# Shaping a Minibinder Against a Pentapeptide Repeat Protein

A histidine sits in a loop near the N terminus of our target, the only aromatic side chain in a site rich in threonines. The target is a pentapeptide repeat-containing protein from Brachybacterium, possibly just one domain of it.

Target sequence: MTAHTTVLQHARLTETRIERLNAPVLDATRSTWRDVELSGSRIGALDIYDAGIRSTRFTGSKFDWINLRSSSLEDVLFEDCTIEELDLSGATATRVAFVNCRVGSLALAHATLKDVDLRGLEIGAIGNLEGLAGATLDAQQVTTLAPVFASHLGIRVEG

The starting minibinder, 65 residues long: GTFTITHKGVRVVISVDDNANVRYSVDRSGLKPGYELVVNVSAYRDEDGDTIKVYIYIEVRRKRR

A model of the two together, with the target as the first chain:
């Protein structure tokens, strides 16, 4: 059995559209993305560690794991995506939004967020809750996450 | 499998099989006058033997005189 890895390590992607990529791994570590769209794709592991990403859209796609550790994001949109695990640990994100998306697990250790719009996003779990500083949630999300917030603060919830 | 990359108006359709054979086709119709296209797509079996890595280089640049 041979695994299929698409390699864009250190790549400079500008004005680029990637369509219908079905790959167990997309290695884009230390790459630069500007004016990019990745659409209609199914990717097991999207590795974009230590990357610079701006003016980029991910649309209609499914990801098991997105590694954005230590990356810089500016003006990024996820639309119609399912992401089982999204790791933004150590990332800097400015003006990022999610439309019609689901994230199974969101990791935020040491993340720096500014104008990150999470309204409407279905989130199954959040790691390092303090990393949410700078994000926007809607009222229903806050209600749904209240037990998580309480647990983080050491508040017991009993009937 | 088969996927498409469009870069600066140039469309490249890439197919890679389980033996690291690469095929690709290029639609140059969106290439602006005075520009040229450089495309290199290759695939290699990784040193551990279990993985095929696909390397893609696409560049649109001004023609030299």
């Amino acid at each position: 059995m041979t695994a299929h890895t698409t390699v864009l390590q250190h790549a400079r992607l500008t004005e680029t559209r990637i369509e219908r990529l079905n790959a167990p791994v997309l290695d884009a570590t230390r790459s630069t993305w500007r004016d990019v769209e990745l659409s209609g794709s199914r990717i097991g592991a999207l590795d974009i560690y230590d990357a610079g990403i701006r003016s980029t859209r991910f649309t209609g796609s499914k990801f098991d794991w997105i590694n954005l550790r230590s990356s810089s994001l500016e003006d990024v949109l996820f639309e119609d995506c399912t992401i089982e695990e999204l790791d933004l640990s150590g990332a800097t994100a400015t003006r990022v939004a999610f439309v019609n998306c689901r994230v199974g697990s969101l990791a935020l250790a040491h993340a720096t967020l500014k104008d990150v719009d999470l309204r409407g996003l279905e989130i199954g779990a959040i790691g390092n809750l303090e990393g949410l500083a700078g994000a926007t949630l809607d009222a229903q999300q806050v209600t749904t996450l209240a037990p998580v917030f309480a647990s983080h603060l050491g508040i017991r919830v009993e009937g | 499998g088969t996927f498409t990359i469009t870069h600066k108006g140039v469309r490249v359709v890439i197919s890679v099989d389980d033996n690291a054979n690469v095929r690709y086709s290029v639609d140059r119709s969106g290439l602006k006058p005075g520009y040229e296209l450089v495309v290199n797509v290759s695939a290699y079996r990784d040193e551990d033997g279990d993985t095929i890595k696909v390397y893609i280089y696409i560049e649109v640049r001004r023609k030299r005189r």

All structures and binding effects described here come from computation, and none is a laboratory measurement. Each step makes one or more substitutions in the reference, meaning the best design so far. The first reference is the starting design, which has no reliably predicted position on the target.

## Step 1. Ile5Asn + Arg11Thr

Judged against the reference, the Ile5Asn + Arg11Thr variant has a looser predicted hold on the target. The binder trades a hydrophobic side chain in its first strand and a positive charge in its second for small polar groups. Neither design docks convincingly, so contacts cannot explain the decline. Both substitutions are dropped.

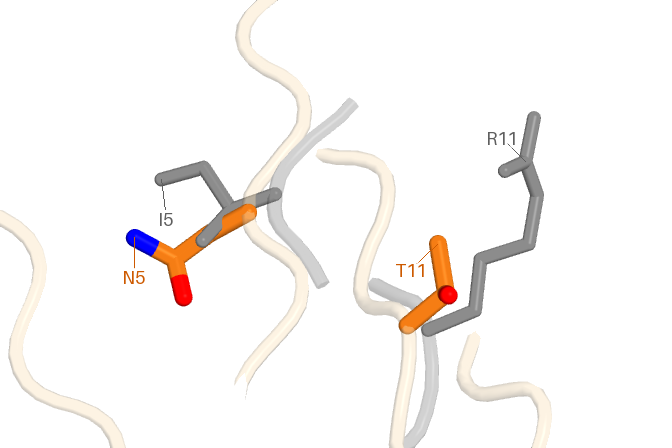
Ile5Asn + Arg11Thr, with the old binder laid onto the new pose, old side chains gray and new ones orange; target residues, blue in these close-ups, are too distant to appear. In every panel, a dashed line is a polar contact in that particular model; the text counts only contacts that most of the models share.

## Step 2. Thr6Asn + Ile52Leu

Between the reference and the Thr6Asn + Ile52Leu variant, the better predicted binder is the reference, which stays. The substitutions remove β-branched residues, which generally favor strands, from the binder's first and fifth strands. That may be the cost, but there is no dependable complex to inspect.

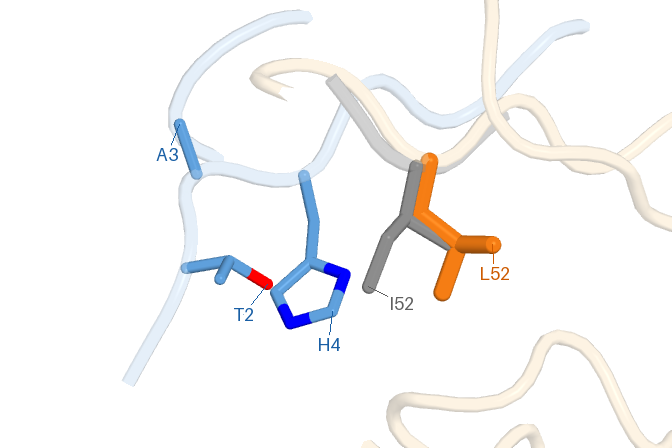
Ile52Leu near target Thr2, Ala3 and His4.

## Step 3. Lys53Thr

In the Lys53Thr variant, the modelled interaction with the target is weakened. A long, positive side chain in the binder's fifth strand becomes short and neutral. Threonine usually suits strands, yet the binder still finds no definite position, and Lys53 stays.

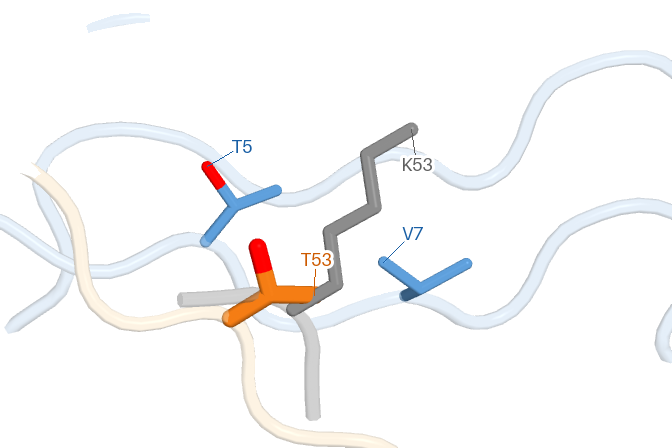
Lys53Thr near target Thr5 and Val7.

## Step 4. Val54Ala

Where Val54Ala is made, predicted affinity slips. Alanine offers less hydrophobic surface than valine and favors strands less, either of which could matter in the binder's fifth strand. With docking uncertain before and after, this remains conjecture. Val54 is retained.

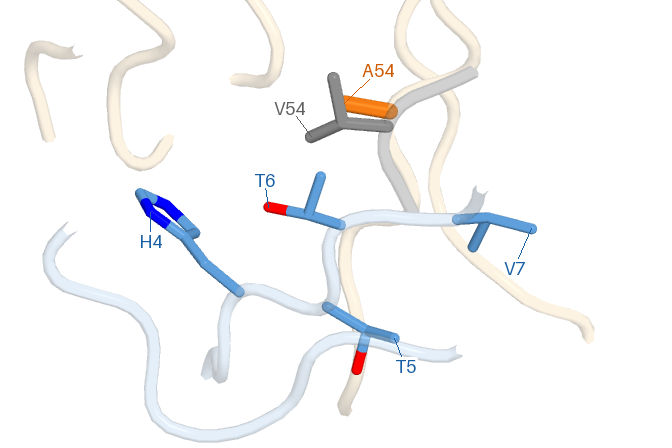
Val54Ala beside target His4, Thr5, Thr6 and Val7.

## Step 5. Phe3Leu + Ile52Lys

Phe3Leu + Ile52Lys yields a binder expected to grip the target less firmly than the reference. The first strand loses an aromatic ring and the fifth gains a positive charge. No trustworthy interface emerges, and we cannot assign the loss to either substitution. Neither is kept.

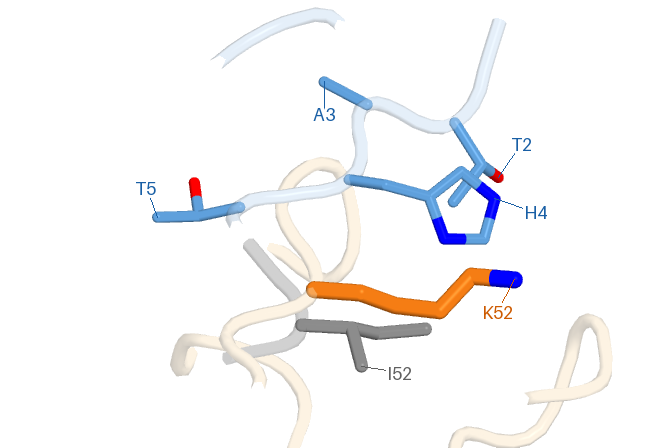
Ile52Lys near target Thr2, Ala3, His4 and Thr5.

## Step 6. Thr4Leu

Judged against the reference, the Thr4Leu variant's predicted hold is neither firmer nor looser. Replacing a hydroxyl-bearing side chain with a larger hydrophobic one in the binder's first strand leaves the docking unresolved, so we learn little about this position. Thr4 stays.

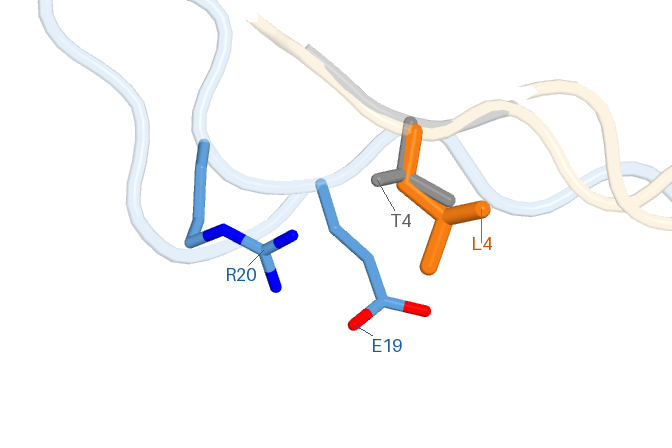
Thr4Leu near target Glu19 and Arg20.

## Step 7. Ile52Asp

Of the reference and the Ile52Asp variant, the better predicted binder is the variant, by a wide margin. A well-defined complex now appears, in which Asp52, on the binder's fifth strand, hydrogen bonds backbone to backbone with target His4 and Thr5.

These bonds do not involve the carboxylate, so they do not explain the preference for aspartate. Perhaps a short, acidic side chain suits this polar neighborhood better than hydrophobic isoleucine. This variant becomes the reference.

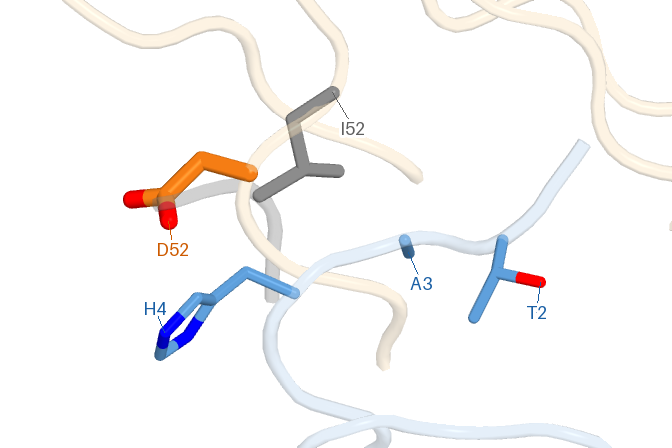
Ile52Asp beside target Thr2, Ala3 and His4.

## Step 8. Phe3Asn

In the Phe3Asn variant, the computed interaction is greatly weakened. In the reference, Phe3 of the binder's first strand rests against target Leu21, a hydrophobic pairing. With asparagine, the complex is no longer reliably placed. A polar amide plausibly makes a poor neighbor for leucine, and the substitution is discarded.

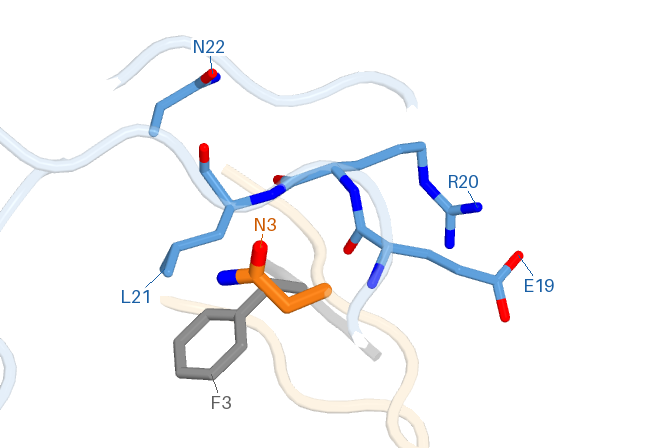
Phe3Asn, with the variant laid onto the earlier design's pose, near target Glu19, Arg20, Leu21 and Asn22.

## Step 9. Thr4Lys

Where Thr4Lys is made, predicted affinity falls steeply. Binder Thr4 pairs its backbone with that of target Glu19 and also hydrogen bonds to Arg20. With lysine, the defined docking disappears. Repulsion from Arg20 is a reasonable guess, although Glu19 offers an opposite charge nearby. The reference is unchanged.

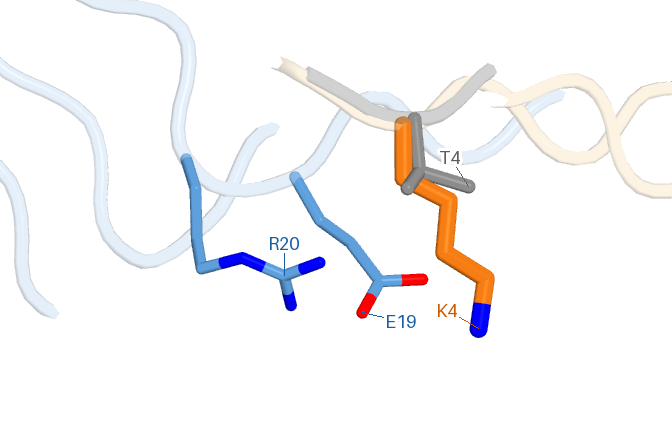
Thr4Lys beside target Glu19 and Arg20.

## Step 10. Ile56Pro

Ile56Pro yields a binder predicted to grip more firmly than the reference. In the binder's fifth strand, Ile56 touches target Leu8, whereas Pro56 lies against both Thr6 and Leu8. Binder Asp52 also gains a backbone hydrogen bond to target Ala3.

Proline has no backbone NH and often disrupts strands, but here its compact ring seems to fit at the end of the contacting stretch. It is carried forward.

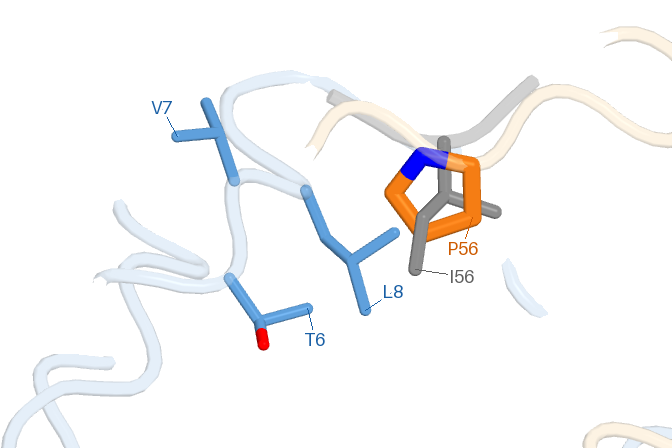
Ile56Pro beside target Thr6, Val7 and Leu8.

## Step 11. Gly1Met + Lys8Met

Judged against the reference, the Gly1Met + Lys8Met variant has a firmer predicted hold. Binder Gly1 makes no consistent contact, while Met1 leans on target His4, as binder Thr51 now does too. In the loop after the first strand, Met8 keeps Lys8's backbone bond to target Glu15 but loses its packing against Thr14 and Glu15. The bond between Asp52 and target Ala3 also goes.

Covering the histidine ring may outweigh these losses, though the two effects cannot be separated. Both substitutions enter the reference.

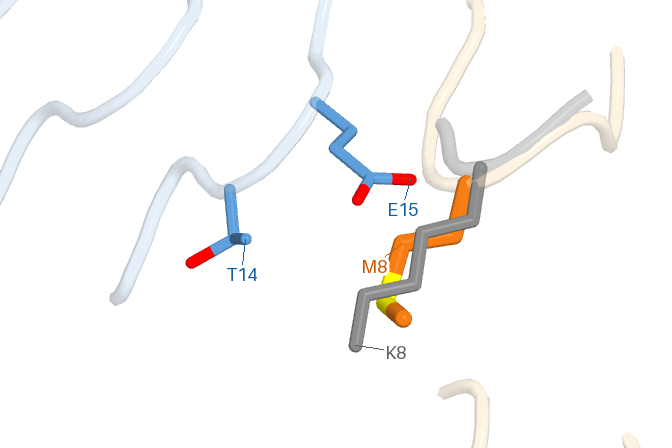
Lys8Met beside target Thr14 and Glu15.

## Step 12. Arg45Pro

Of the reference and the Arg45Pro variant, the reference is by far the better predicted binder, and it stays. Position 45, in the binder's fourth strand, has no persistent target contact with either residue. Elsewhere, binder Thr51 leaves target His4, while Val16 and Asp17 reach that histidine and Asp18 reaches target Thr2.

Proline may distort the strand and shift how the binder sits. Notice that new contacts need not mean a better design.

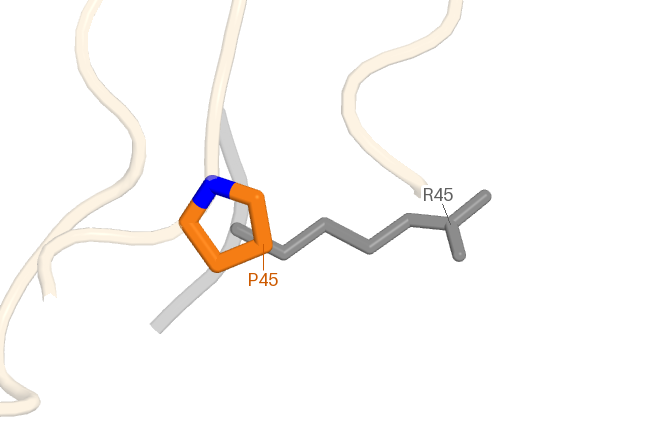
Arg45Pro, with no target residue close enough to be drawn.

## Step 13. Met1Gly + Pro56Ile

In the Met1Gly + Pro56Ile variant, the modelled interaction is much weaker. Both binder positions return to their starting residues: Gly1 gives up the packing on target His4, and Ile56 keeps Leu8 but loses Thr6. The lost packing probably matters, but this pair cannot tell us which loss matters more. The reference keeps Met1 and Pro56.

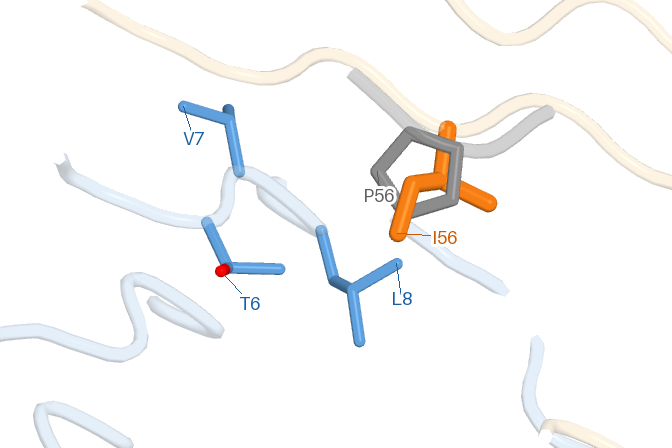
Pro56Ile beside target Thr6, Val7 and Leu8.

## Step 14. Phe3Ile + Asp50Leu

Where Phe3Ile + Asp50Leu is made, expected affinity drops sharply. In the reference, binder Phe3 meets target Leu21, and Asp50, in the loop before the fifth strand, touches target Thr2. The variant has no credible docking. Isoleucine may fit differently from a flat ring, or leucine may suit the loop poorly. Both are set aside.

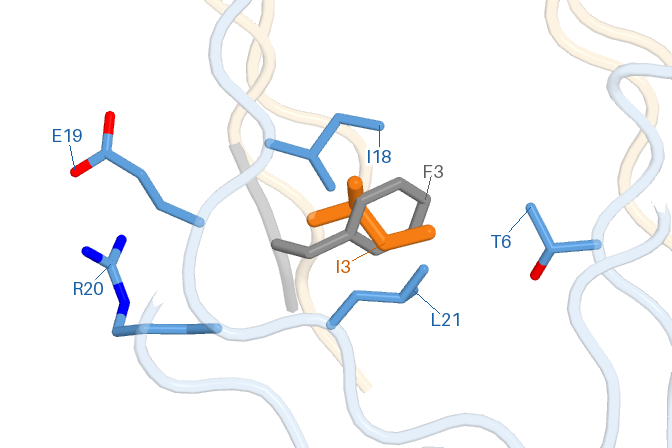
Phe3Ile, with the variant laid onto the earlier design's pose, near target Thr6, Ile18, Glu19, Arg20 and Leu21.

## Step 15. Asp50Lys

Asp50Lys yields a binder predicted to grip about as firmly as the reference. The charge in this binder loop reverses and the contact with target Thr2 lapses, suggesting that neither contributes much. With nothing gained, Asp50 stays.

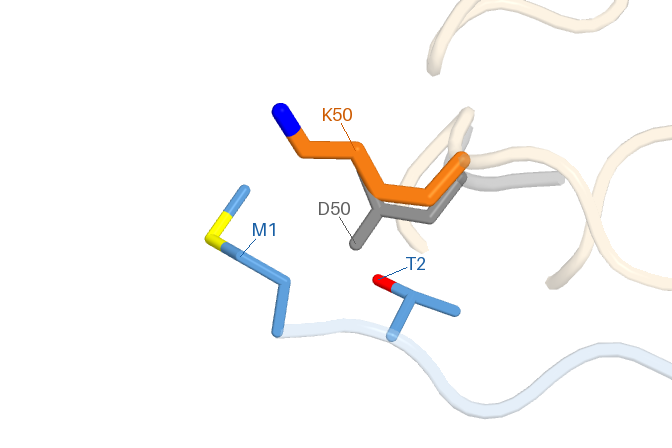
Asp50Lys near target Met1 and Thr2.

## Step 16. Phe3Gly + Ser15Glu

Judged against the reference, the Phe3Gly + Ser15Glu variant's predicted hold is firmer. Where binder Phe3 pressed on target Leu21, Gly3 only grazes Glu19, Arg20 and Leu21. Binder Met1 now packs against Leu21 and hydrogen bonds to His4 through its backbone, and binder Thr2 pairs its backbone with target Asn22. Position 15, in the second strand, makes no lasting contact as serine or glutamate.

Glycine may make room for the binder's N terminus to settle, in a way asparagine and isoleucine cannot. Glu15 could still contribute indirectly, and both substitutions are carried forward.

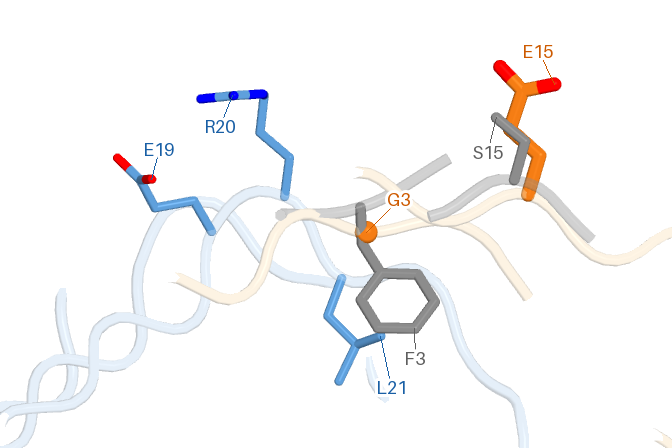
Phe3Gly + Ser15Glu, with target Glu19, Arg20 and Leu21 drawn.

## Step 17. Pro56Ile

Of the reference and the Pro56Ile variant, neither is clearly the better predicted binder. Ile56 now preserves the packing on target Thr6 and Leu8 and adds backbone bonds to Val7 and Gln9. Binder Val54 gains contact with Thr6, and Tyr55 and Tyr57 with Gln9.

The added contacts bring no clear benefit, and Pro56 stays. Its earlier advantage apparently depends on the surrounding sequence.

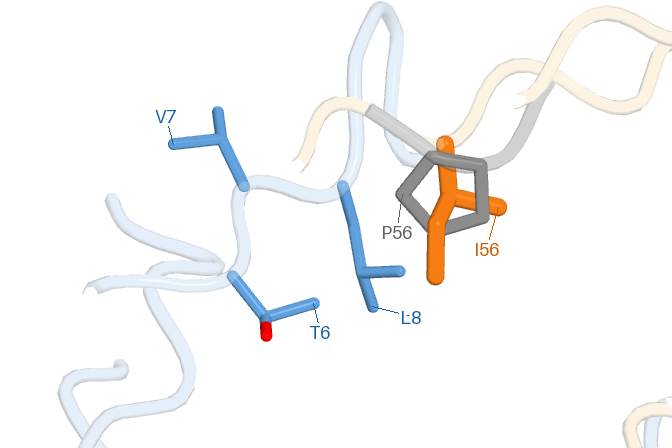
Pro56Ile next to target Thr6, Val7 and Leu8.

## Step 18. Met8Ile

In the Met8Ile variant, the predicted interaction is severely weakened. Binder Met8 hydrogen bonds backbone to backbone with target Glu15, as lysine did, but with isoleucine the complex becomes uncertain. Lysine and methionine are both unbranched, so β-branching may hinder the loop shape that this bond requires. Met8 is retained.

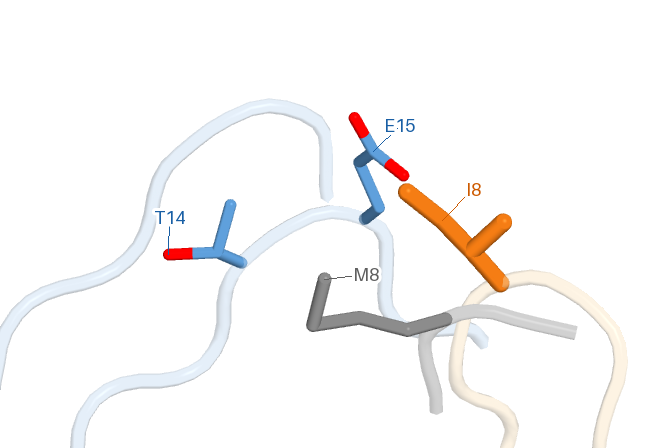
Met8Ile, with the variant laid onto the earlier design's pose, near target Thr14 and Glu15.

## What this target wants from a binder

The best design comes from step 16 and carries Gly1Met + Phe3Gly + Lys8Met + Ser15Glu + Ile52Asp + Ile56Pro. It is predicted to bind far better than the start, with a confidently modelled interface.

Final sequence: MTGTITHMGVRVVIEVDDNANVRYSVDRSGLKPGYELVVNVSAYRDEDGDTDKVYPYIEVRRKRR

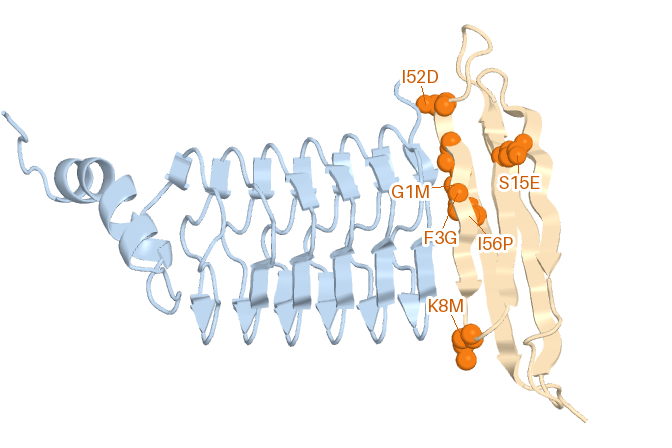
The whole final complex, with the target pale blue, the binder pale orange and side chains that differ from the start as orange spheres.

The predictions favor a binder that pairs its backbone with two stretches of the target. Along the first, binder Thr2, Thr4, Thr6 and Met8 bond to target Asn22, Glu19, Arg17 and Glu15, respectively. Along the second, binder Asp52 bonds to target Thr5, and Val54 to Thr5 and Val7.

Side chains complete the fit. Binder Met1 covers target His4 and Leu21, with Thr51 also against His4. Binder His7 hydrogen bonds to target Thr14 and Thr16, and Arg11 forms a salt bridge with Glu19, despite lying close to Arg20. Binder Lys53 packs against target Thr5, Tyr55 against Val7, and Pro56 against Thr6 and Leu8.

In the binder, the clearest computed preference is for a short acidic side chain, aspartate, at position 52. The models also favor threonine at 4, an unbranched residue at 8, and flexible, hydrophobic methionine at 1 with glycine at 3, although those last two each arrived with another substitution. Position 56 accepts proline or isoleucine in the final context, and position 50 accepts either charge. The predictions argue against asparagine at 3, lysine at 4, isoleucine at 8 and proline at 45, which is costly even without touching the target.